How does a small protein grip a site that mixes greasy side chains, exposed strand backbone and scattered charges? The target, a DUF4406 domain-containing protein from Megasphaera, offers all three. Nonpolar surfaces need covering, while polar groups that lose their water need new partners.

Target sequence: MKKKRLFYVSHPYGGNPENEKAVQDIIDEMSGRKLRPNSFIFMPFGDDSKFVSPIHILGSLYDAIPYIDGLDLCLSLLRRCDGIILCGDWQHSRGCMAEYGYAKASGIPVFFFPREA

Starting binder, an 87-residue minibinder: KKKLKKLKKGVRPIFVYPEESADLFSKFRKLIRKAQKGKATEKEIDKFVSIFPPELRPLVEAIILGEELSKAEKEVFNKEMWKFLRQ

The two are predicted to dock like this:
């Protein structure tokens, strides 16, 4: 079994607090911080895996810099990750689609977190 | 209470899966939902379960039928499923 250390969580944002909450819930679930009775999660990741979200990095900067500069920063982070996990309604997000395209072009493994968990 | 009534058919598993396995997990989730509604036939379940190696088959079937896995069974499922997905 191959262990992965750092995974990029790709989720639509658009400055929406509901998306920030959704991303935090997903990270908490994958990190084991959100325990639910009778729950089960399958993840092909090692126990020491970490998860990062551009939403948490850019949150306070989202409206303070041009969109393309924010995206460049996010792609620089993604390049350093061992995989991308696409979450939420990602197919309708400019940022998520750009990140997906980058991952496909650069050989970064692509994973999906189900939208109806 | 009222919220638990909406979830009384069991807590659905969350599968984080590689892109290459998307069709497999789409079918898995659909069959789980169908079984929770009482609409899945034994033939459908057996056909889907047969795709997997022997160590996975009882665990996949248990998940479809909404049965809870023990901690040890979850560990086996995760290890063997990842091994299977790597081909």

All structures here are computed, as is every verdict on whether binding rises, falls or holds; nothing is measured. Changes are always in the binder, and each mutant is built from and compared with the reference, the best design so far.

Q: How do Val16Ile and Lys74Gln together affect recognition of the target?

A: Predicted recognition looks essentially the same. Loop residue Val16 sits among the target's Ile41, Met43, Phe45 and Phe113, and the slightly larger isoleucine also reaches its Met30 and Pro44. In helix 4, glutamine rests against the target's Phe40 as lysine does. Neither change is kept.

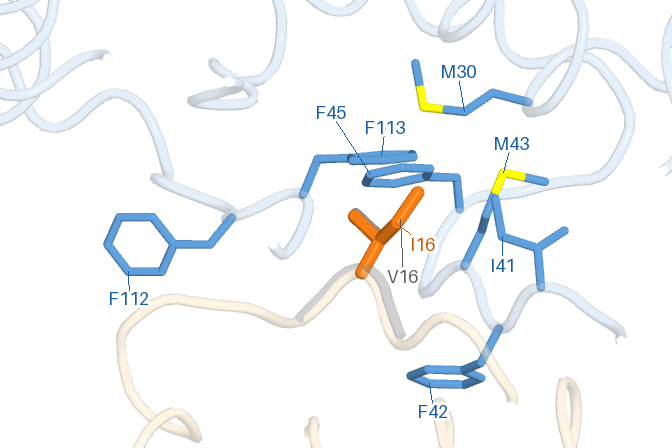
Val16Ile near the target's Met30, Ile41, Met43, Phe45 and Phe113, with the old side chain gray, the new one orange and target residues blue. These views use one predicted model apiece and draw its polar contacts as dashes; the description keeps to bonds found in a majority of the models.

Q: What is the effect of Phe15Leu, Glu19Val, Glu68Arg and Met81Trp on binding?

A: Negative, and strongly so in the prediction. No reliable complex emerges, so only the old contacts are known. Phe15 and Met81 lie against the target's Phe42, and Glu68 grazes its Asn38. Glu19 hydrogen-bonds to the target's Tyr100 and forms a salt bridge with its Lys104, which valine cannot do. That is a plausible cost, but the changes cannot be separated.

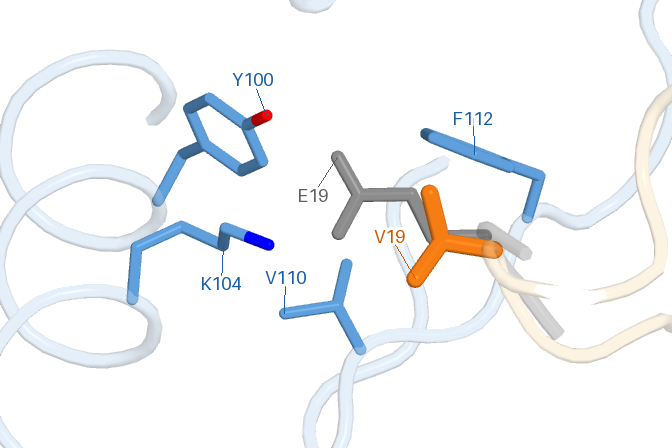
Glu19Val beside the target's Tyr100, Lys104, Val110 and Phe112.

Q: Is the Pro13Ile mutant going to bind the target worse?

A: No, about equally, by computation. Pro13, in the binder's strand, leans on the target's Phe40, which isoleucine only brushes. Neighbouring Arg12 gains a salt bridge to the target's Glu29 but also approaches its like-charged Arg36, so gains and costs may cancel. The reference stands.

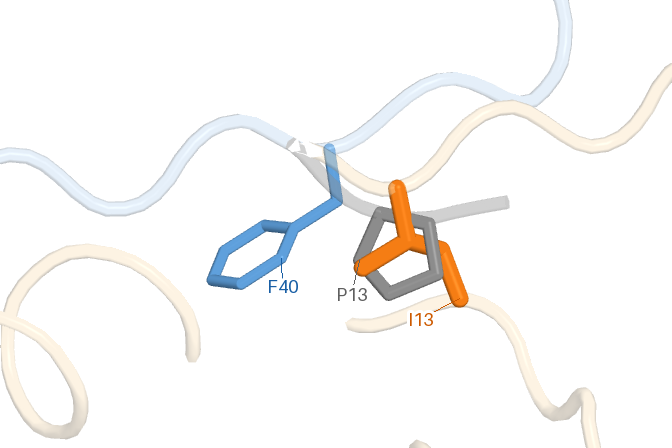
Pro13Ile next to the target's Phe40.

Q: Do Phe15Val and Phe77Ile bring about stronger binding than the reference shows?

A: No, predicted binding weakens. Valine at strand position 15 still touches the target's Phe42. In helix 4, however, Phe77 covers the target's Phe40 and Phe42, while isoleucine makes no lasting contact. Binder Val11 also slips off the target's Asn38 and Ser39. Losing the aromatic cover is a likely cause, though it is not tested alone.

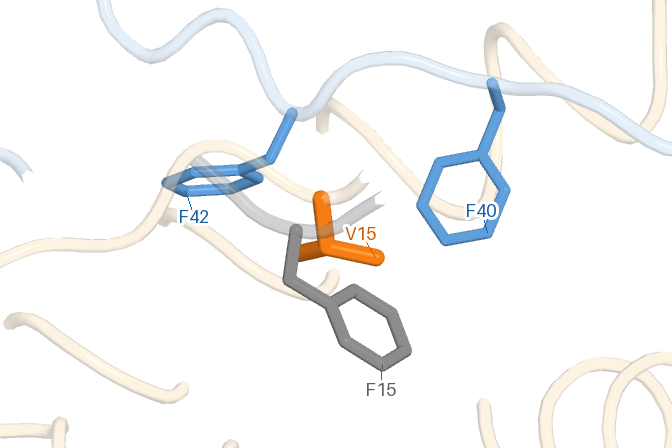
Phe15Val with the target's Phe40 and Phe42.

Q: Is binding lost with Gly10Pro, Val11Lys, Pro13Ile and Val76Leu?

A: No, it is predicted to be gained, and this mutant becomes the reference. Loop residue Gly10 has no stable contact, whereas proline makes a backbone hydrogen bond to the target's Asn38 and may stiffen the loop. Lys11 retains valine's contact with the target's Asn38 but not its Ser39, and position 76 stays off the interface. Ile13 again skims the target's Phe40, and the same Arg12 contacts appear. Pro13Ile alone is neutral, so the gain seems to need at least one other change.

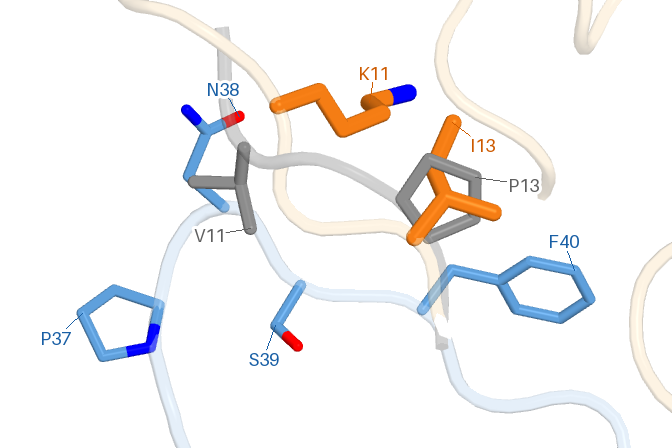
Val11Lys and Pro13Ile along the target's Pro37, Asn38, Ser39 and Phe40.

Q: Would the mutant with Glu19Tyr and Lys74Leu bind more weakly than the reference, or more strongly?

A: Far more weakly, the prediction says. Tyrosine at loop position 19 keeps the backbone bond to the target's Val110 and the contact with its Phe112, but loses the links to its Tyr100 and Lys104. Leu74 meets the target's Phe40 much as lysine does, so suspicion falls mainly on the missing carboxylate.

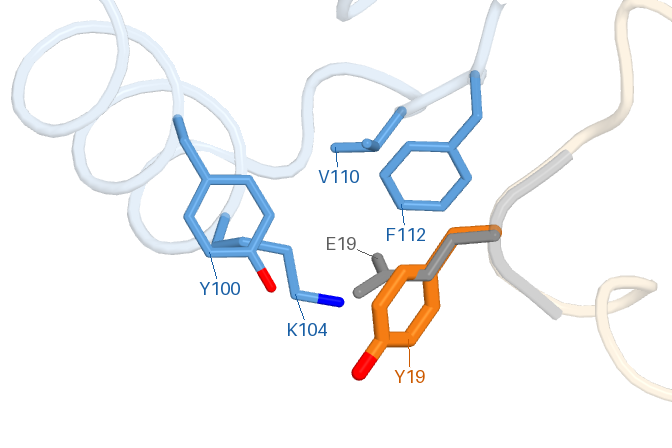
Glu19Tyr among the target's Tyr100, Lys104, Val110 and Phe112.

Q: What do Lys11Val and Ile13Thr do to recognition of the target?

A: Computed recognition is about the same. Valine has less contact than lysine with the target's Asn38, and binder Pro10 loses its hydrogen bond there, but threonine sits closer than isoleucine to the target's Phe40. These positions seem tolerant, and the reference is unchanged.

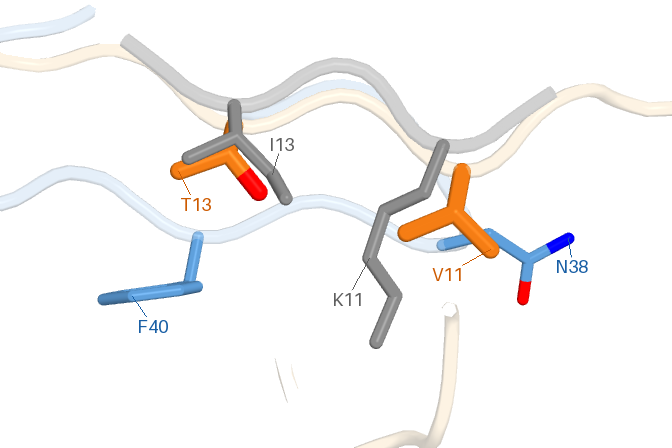
Lys11Val and Ile13Thr by the target's Asn38 and Phe40.

Q: What is the effect of Val16Tyr on binding?

A: Negative, as modelled. Tyrosine reaches further, to the target's Met30, Phe51, Ile85 and Phe111, but gives up valine's contacts with its Ile41 and Phe45. The backbone pairing with the target's Phe42 goes too. The ring probably needs more room than this hollow offers and displaces the main chain.

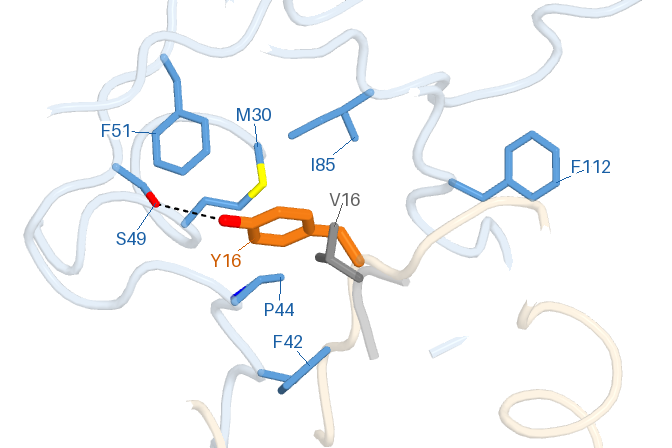
Val16Tyr amid the target's Met30, Phe42, Pro44, Phe51 and Ile85.

Q: Is the mutant with Arg12Tyr, Ile13Phe, Glu19Val and Met81Ile going to bind worse?

A: Yes, much worse in the prediction. Tyr12 keeps the strand's backbone bonds but lacks arginine's salt bridges to the target's Glu29 and Glu116. Val19 forfeits the target's Tyr100 and Lys104, and Ile81 falls away from its Phe42. Phe13 improves contact with the target's Phe40 and Phe42, but that apparently cannot offset the combined losses.

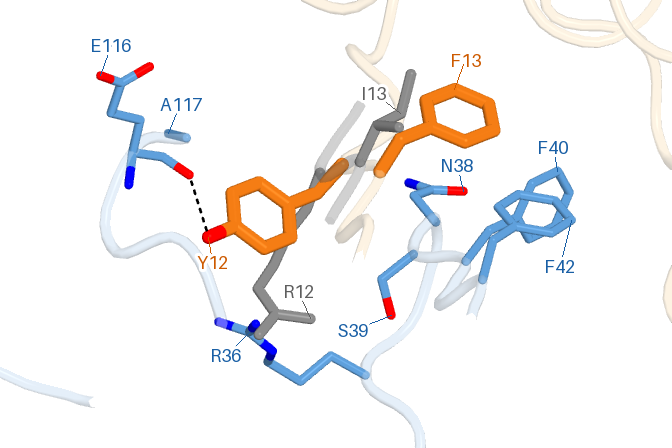
Arg12Tyr and Ile13Phe near the target's Arg36, Ser39, Phe40, Phe42 and Glu116.

Q: Do Ile14Phe, Tyr17Ile, Glu19Leu and Leu85Tyr bring about stronger binding?

A: No, predicted binding weakens sharply, and no trustworthy arrangement is found. In the reference, Ile14 fits against the target's Ile41, Phe113 and Pro114, Tyr17 against its Phe112, and Leu85 against its Phe42. Reshaping all these while removing the Glu19 charge may disturb too much, but no single culprit can be named.

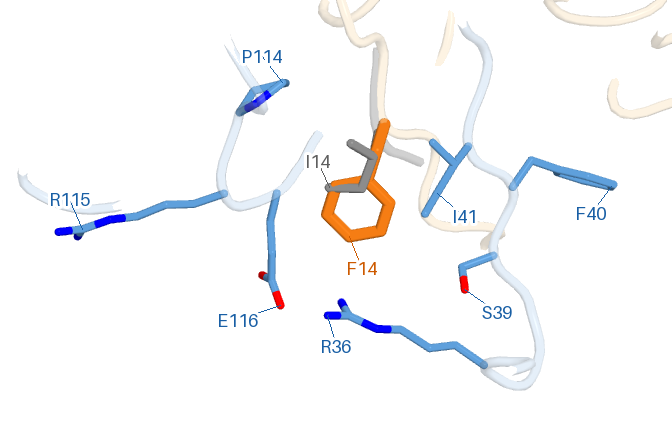
Ile14Phe near the target's Arg36, Ile41, Pro114 and Glu116.

Q: Is binding lost with Val16Ile alone?

A: No, it is preserved in the model. Isoleucine keeps valine's contacts, including the backbone bond to the target's Phe42, and adds its Met30. The hollow seems to accept an extra carbon without rewarding it, so valine stays.

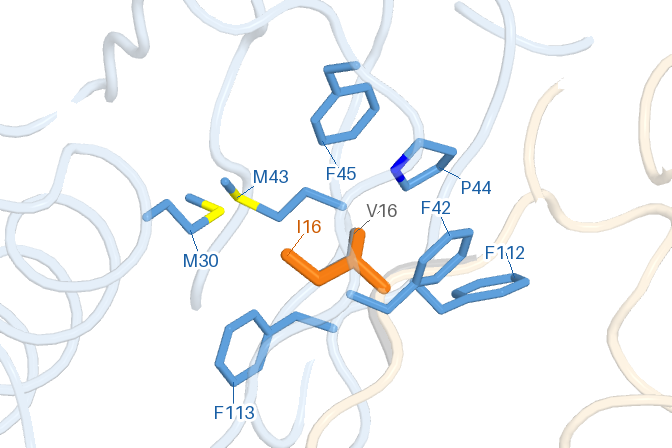
Val16Ile with the target's Met30, Met43, Pro44, Phe45 and Phe113.

Q: Would the mutant with Lys9Gly and Asn78Lys bind more weakly than the reference, or more strongly?

A: More strongly, by prediction, and both changes are carried forward. In helix 4, lysine retains asparagine's contact with the target's Phe42 and adds a salt bridge to its Asp47. Gly9 gives up a backbone bond to the target's Asn38, while binder Pro10 trades its own bond there for packing along the target's Asn38, Ser39 and Phe40. The charge pair, the resettled loop or both may be responsible.

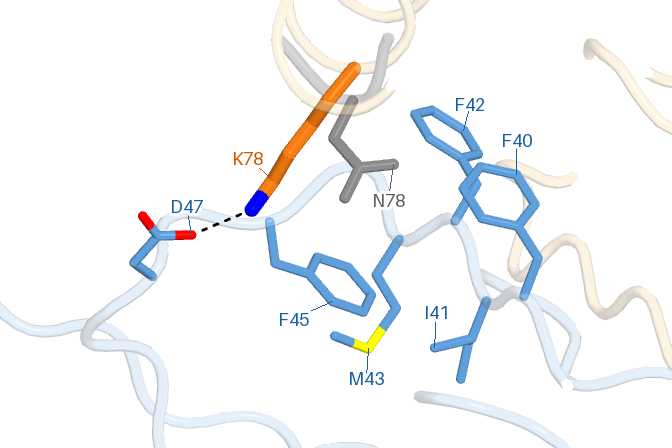
Asn78Lys near the target's Phe42 and Asp47.

Q: How do Lys11His, Arg12Glu, Val16Glu and Leu85Asn affect recognition?

A: Predicted recognition suffers badly, with no dependable complex to inspect. Lys11 pairs with the backbone of the target's Asn38, and Arg12 with its acidic Glu29, which glutamate would be expected to repel. Glu16 would bring charge into valine's greasy hollow, and Asn85 would replace leucine's nonpolar cover on the target's Phe42. Any of these could contribute.

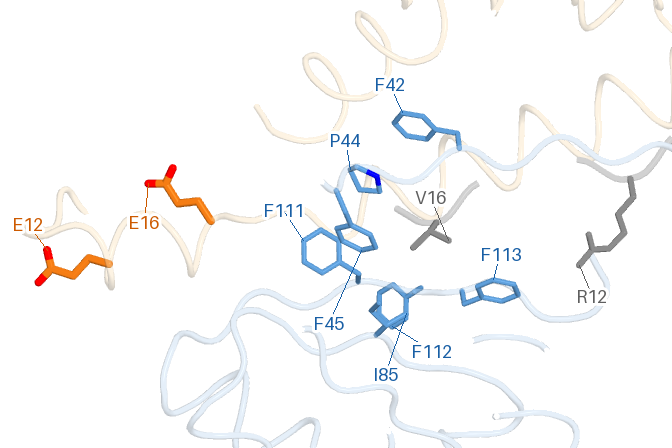
Val16Glu and Arg12Glu, laid onto the reference's pose, with the target's Phe42, Pro44, Phe45, Phe111 and Phe113.

Q: What is the effect of Phe15Leu by itself?

A: Positive, as computed, making this the new reference. Phenylalanine presses on the target's Phe42, whereas leucine only lightly touches its Phe40, Phe42, Phe112 and Pro114. Binder Phe25 regains contact with the target's Phe42, so the smaller side chain may let its neighbours settle, though the contacts do not fully explain the gain. Leucine's presence in an earlier, poorer mutant thus says little about leucine itself.

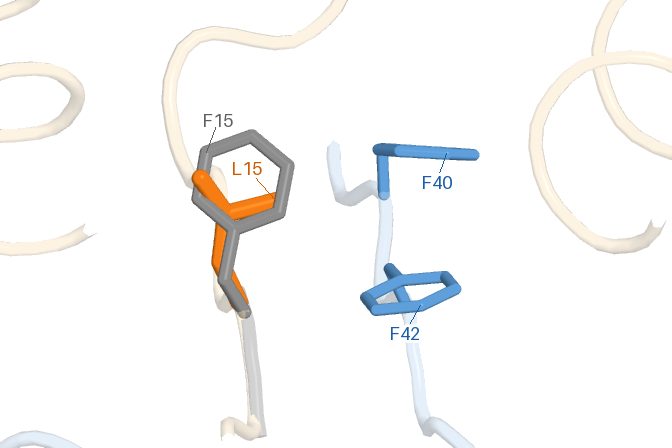
Phe15Leu beside the target's Phe40 and Phe42.

Q: Is the Glu19Lys mutant going to bind the target worse?

A: Yes, it is predicted to be worse. Lysine keeps the contacts with the target's Val110 and Phe112 but loses the hydrogen bond to its Tyr100 and the salt bridge to its Lys104. This lone change supports the inference that the carboxylate matters, as every replacement tried here lacks it. Glutamate stays.

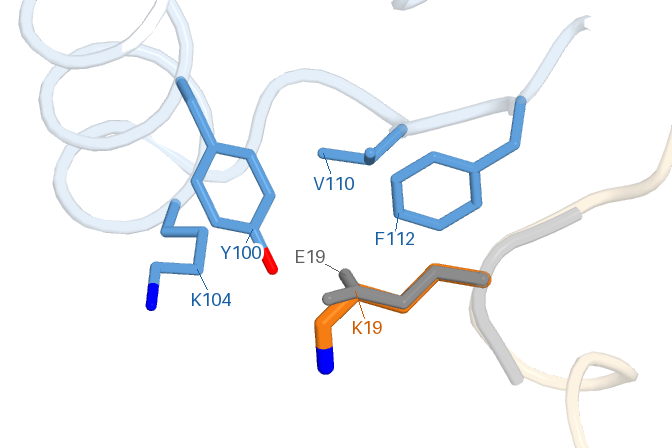
Glu19Lys facing the target's Tyr100, Lys104, Val110 and Phe112.

Q: Do Ile14Phe and Leu15Ile bring about stronger binding than the reference shows?

A: No, modelled binding weakens greatly. Phe14 keeps the strand pairing but loses the target's Pro114, Ile15 rests on its Phe42, and binder Arg12 loses a hydrogen bond to its Ser39. These modest shifts hardly explain so large a drop. A ring may crowd position 14, or branching near the backbone may suit position 15 poorly; neither is isolated.

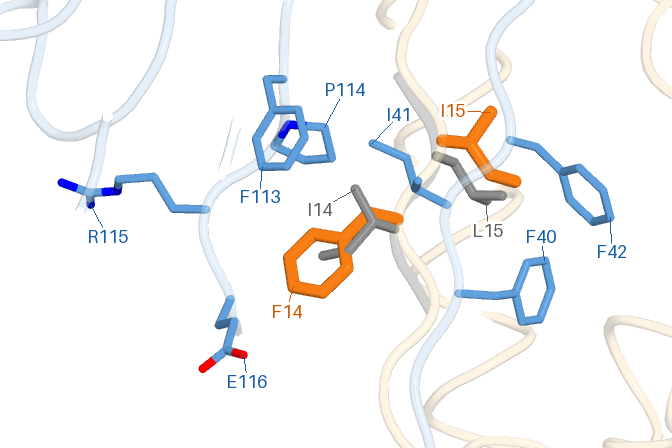
Ile14Phe and Leu15Ile with the target's Phe40, Ile41, Phe42, Phe113 and Pro114.

The best design overall carries Lys9Gly, Gly10Pro, Val11Lys, Pro13Ile, Phe15Leu, Val76Leu and Asn78Lys, and is predicted to bind far better than the starting binder.

Final sequence: KKKLKKLKGPKRIILVYPEESADLFSKFRKLIRKAQKGKATEKEIDKFVSIFPPELRPLVEAIILGEELSKAEKELFKKEMWKFLRQ

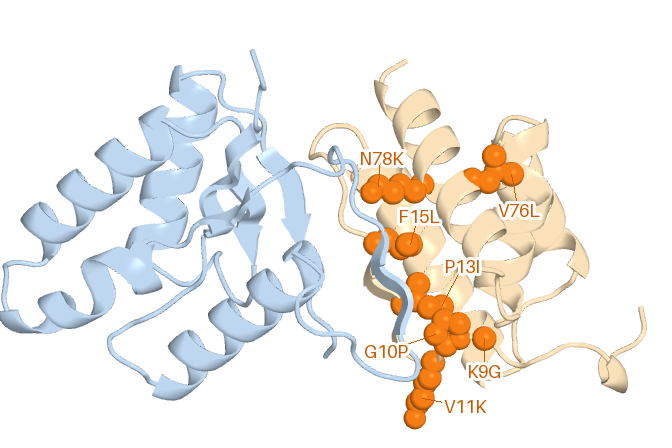
The final complex, with the target pale blue, the binder pale orange and side chains that differ from the start as orange spheres.

For this target, the predictions favor a binder whose residues 11 to 19 run along exposed backbone, pairing with the target's Asn38, Phe40, Phe42, Val110 and Phe112. On that stretch they favor isoleucine at 14, leucine over phenylalanine at 15, and valine or isoleucine at 16, while 11 and 13 are more forgiving. Binder Phe25, Phe77, Met81 and Leu85 supply nonpolar cover for the target's Phe42.

The favored designs also match charges: binder Glu19 with the target's Lys104 and Tyr100, Arg12 with its Glu29 and Glu116, and Lys78 with its Asp47. Of these, only Glu19 is tested alone. The predictions argue most directly against reversing that charge or putting tyrosine at 16. On evidence from combined changes, they also discourage uncharged residues at 19, losing Arg12, a ring at 14, charge at 16, and thinning the cover over the target's Phe40 and Phe42.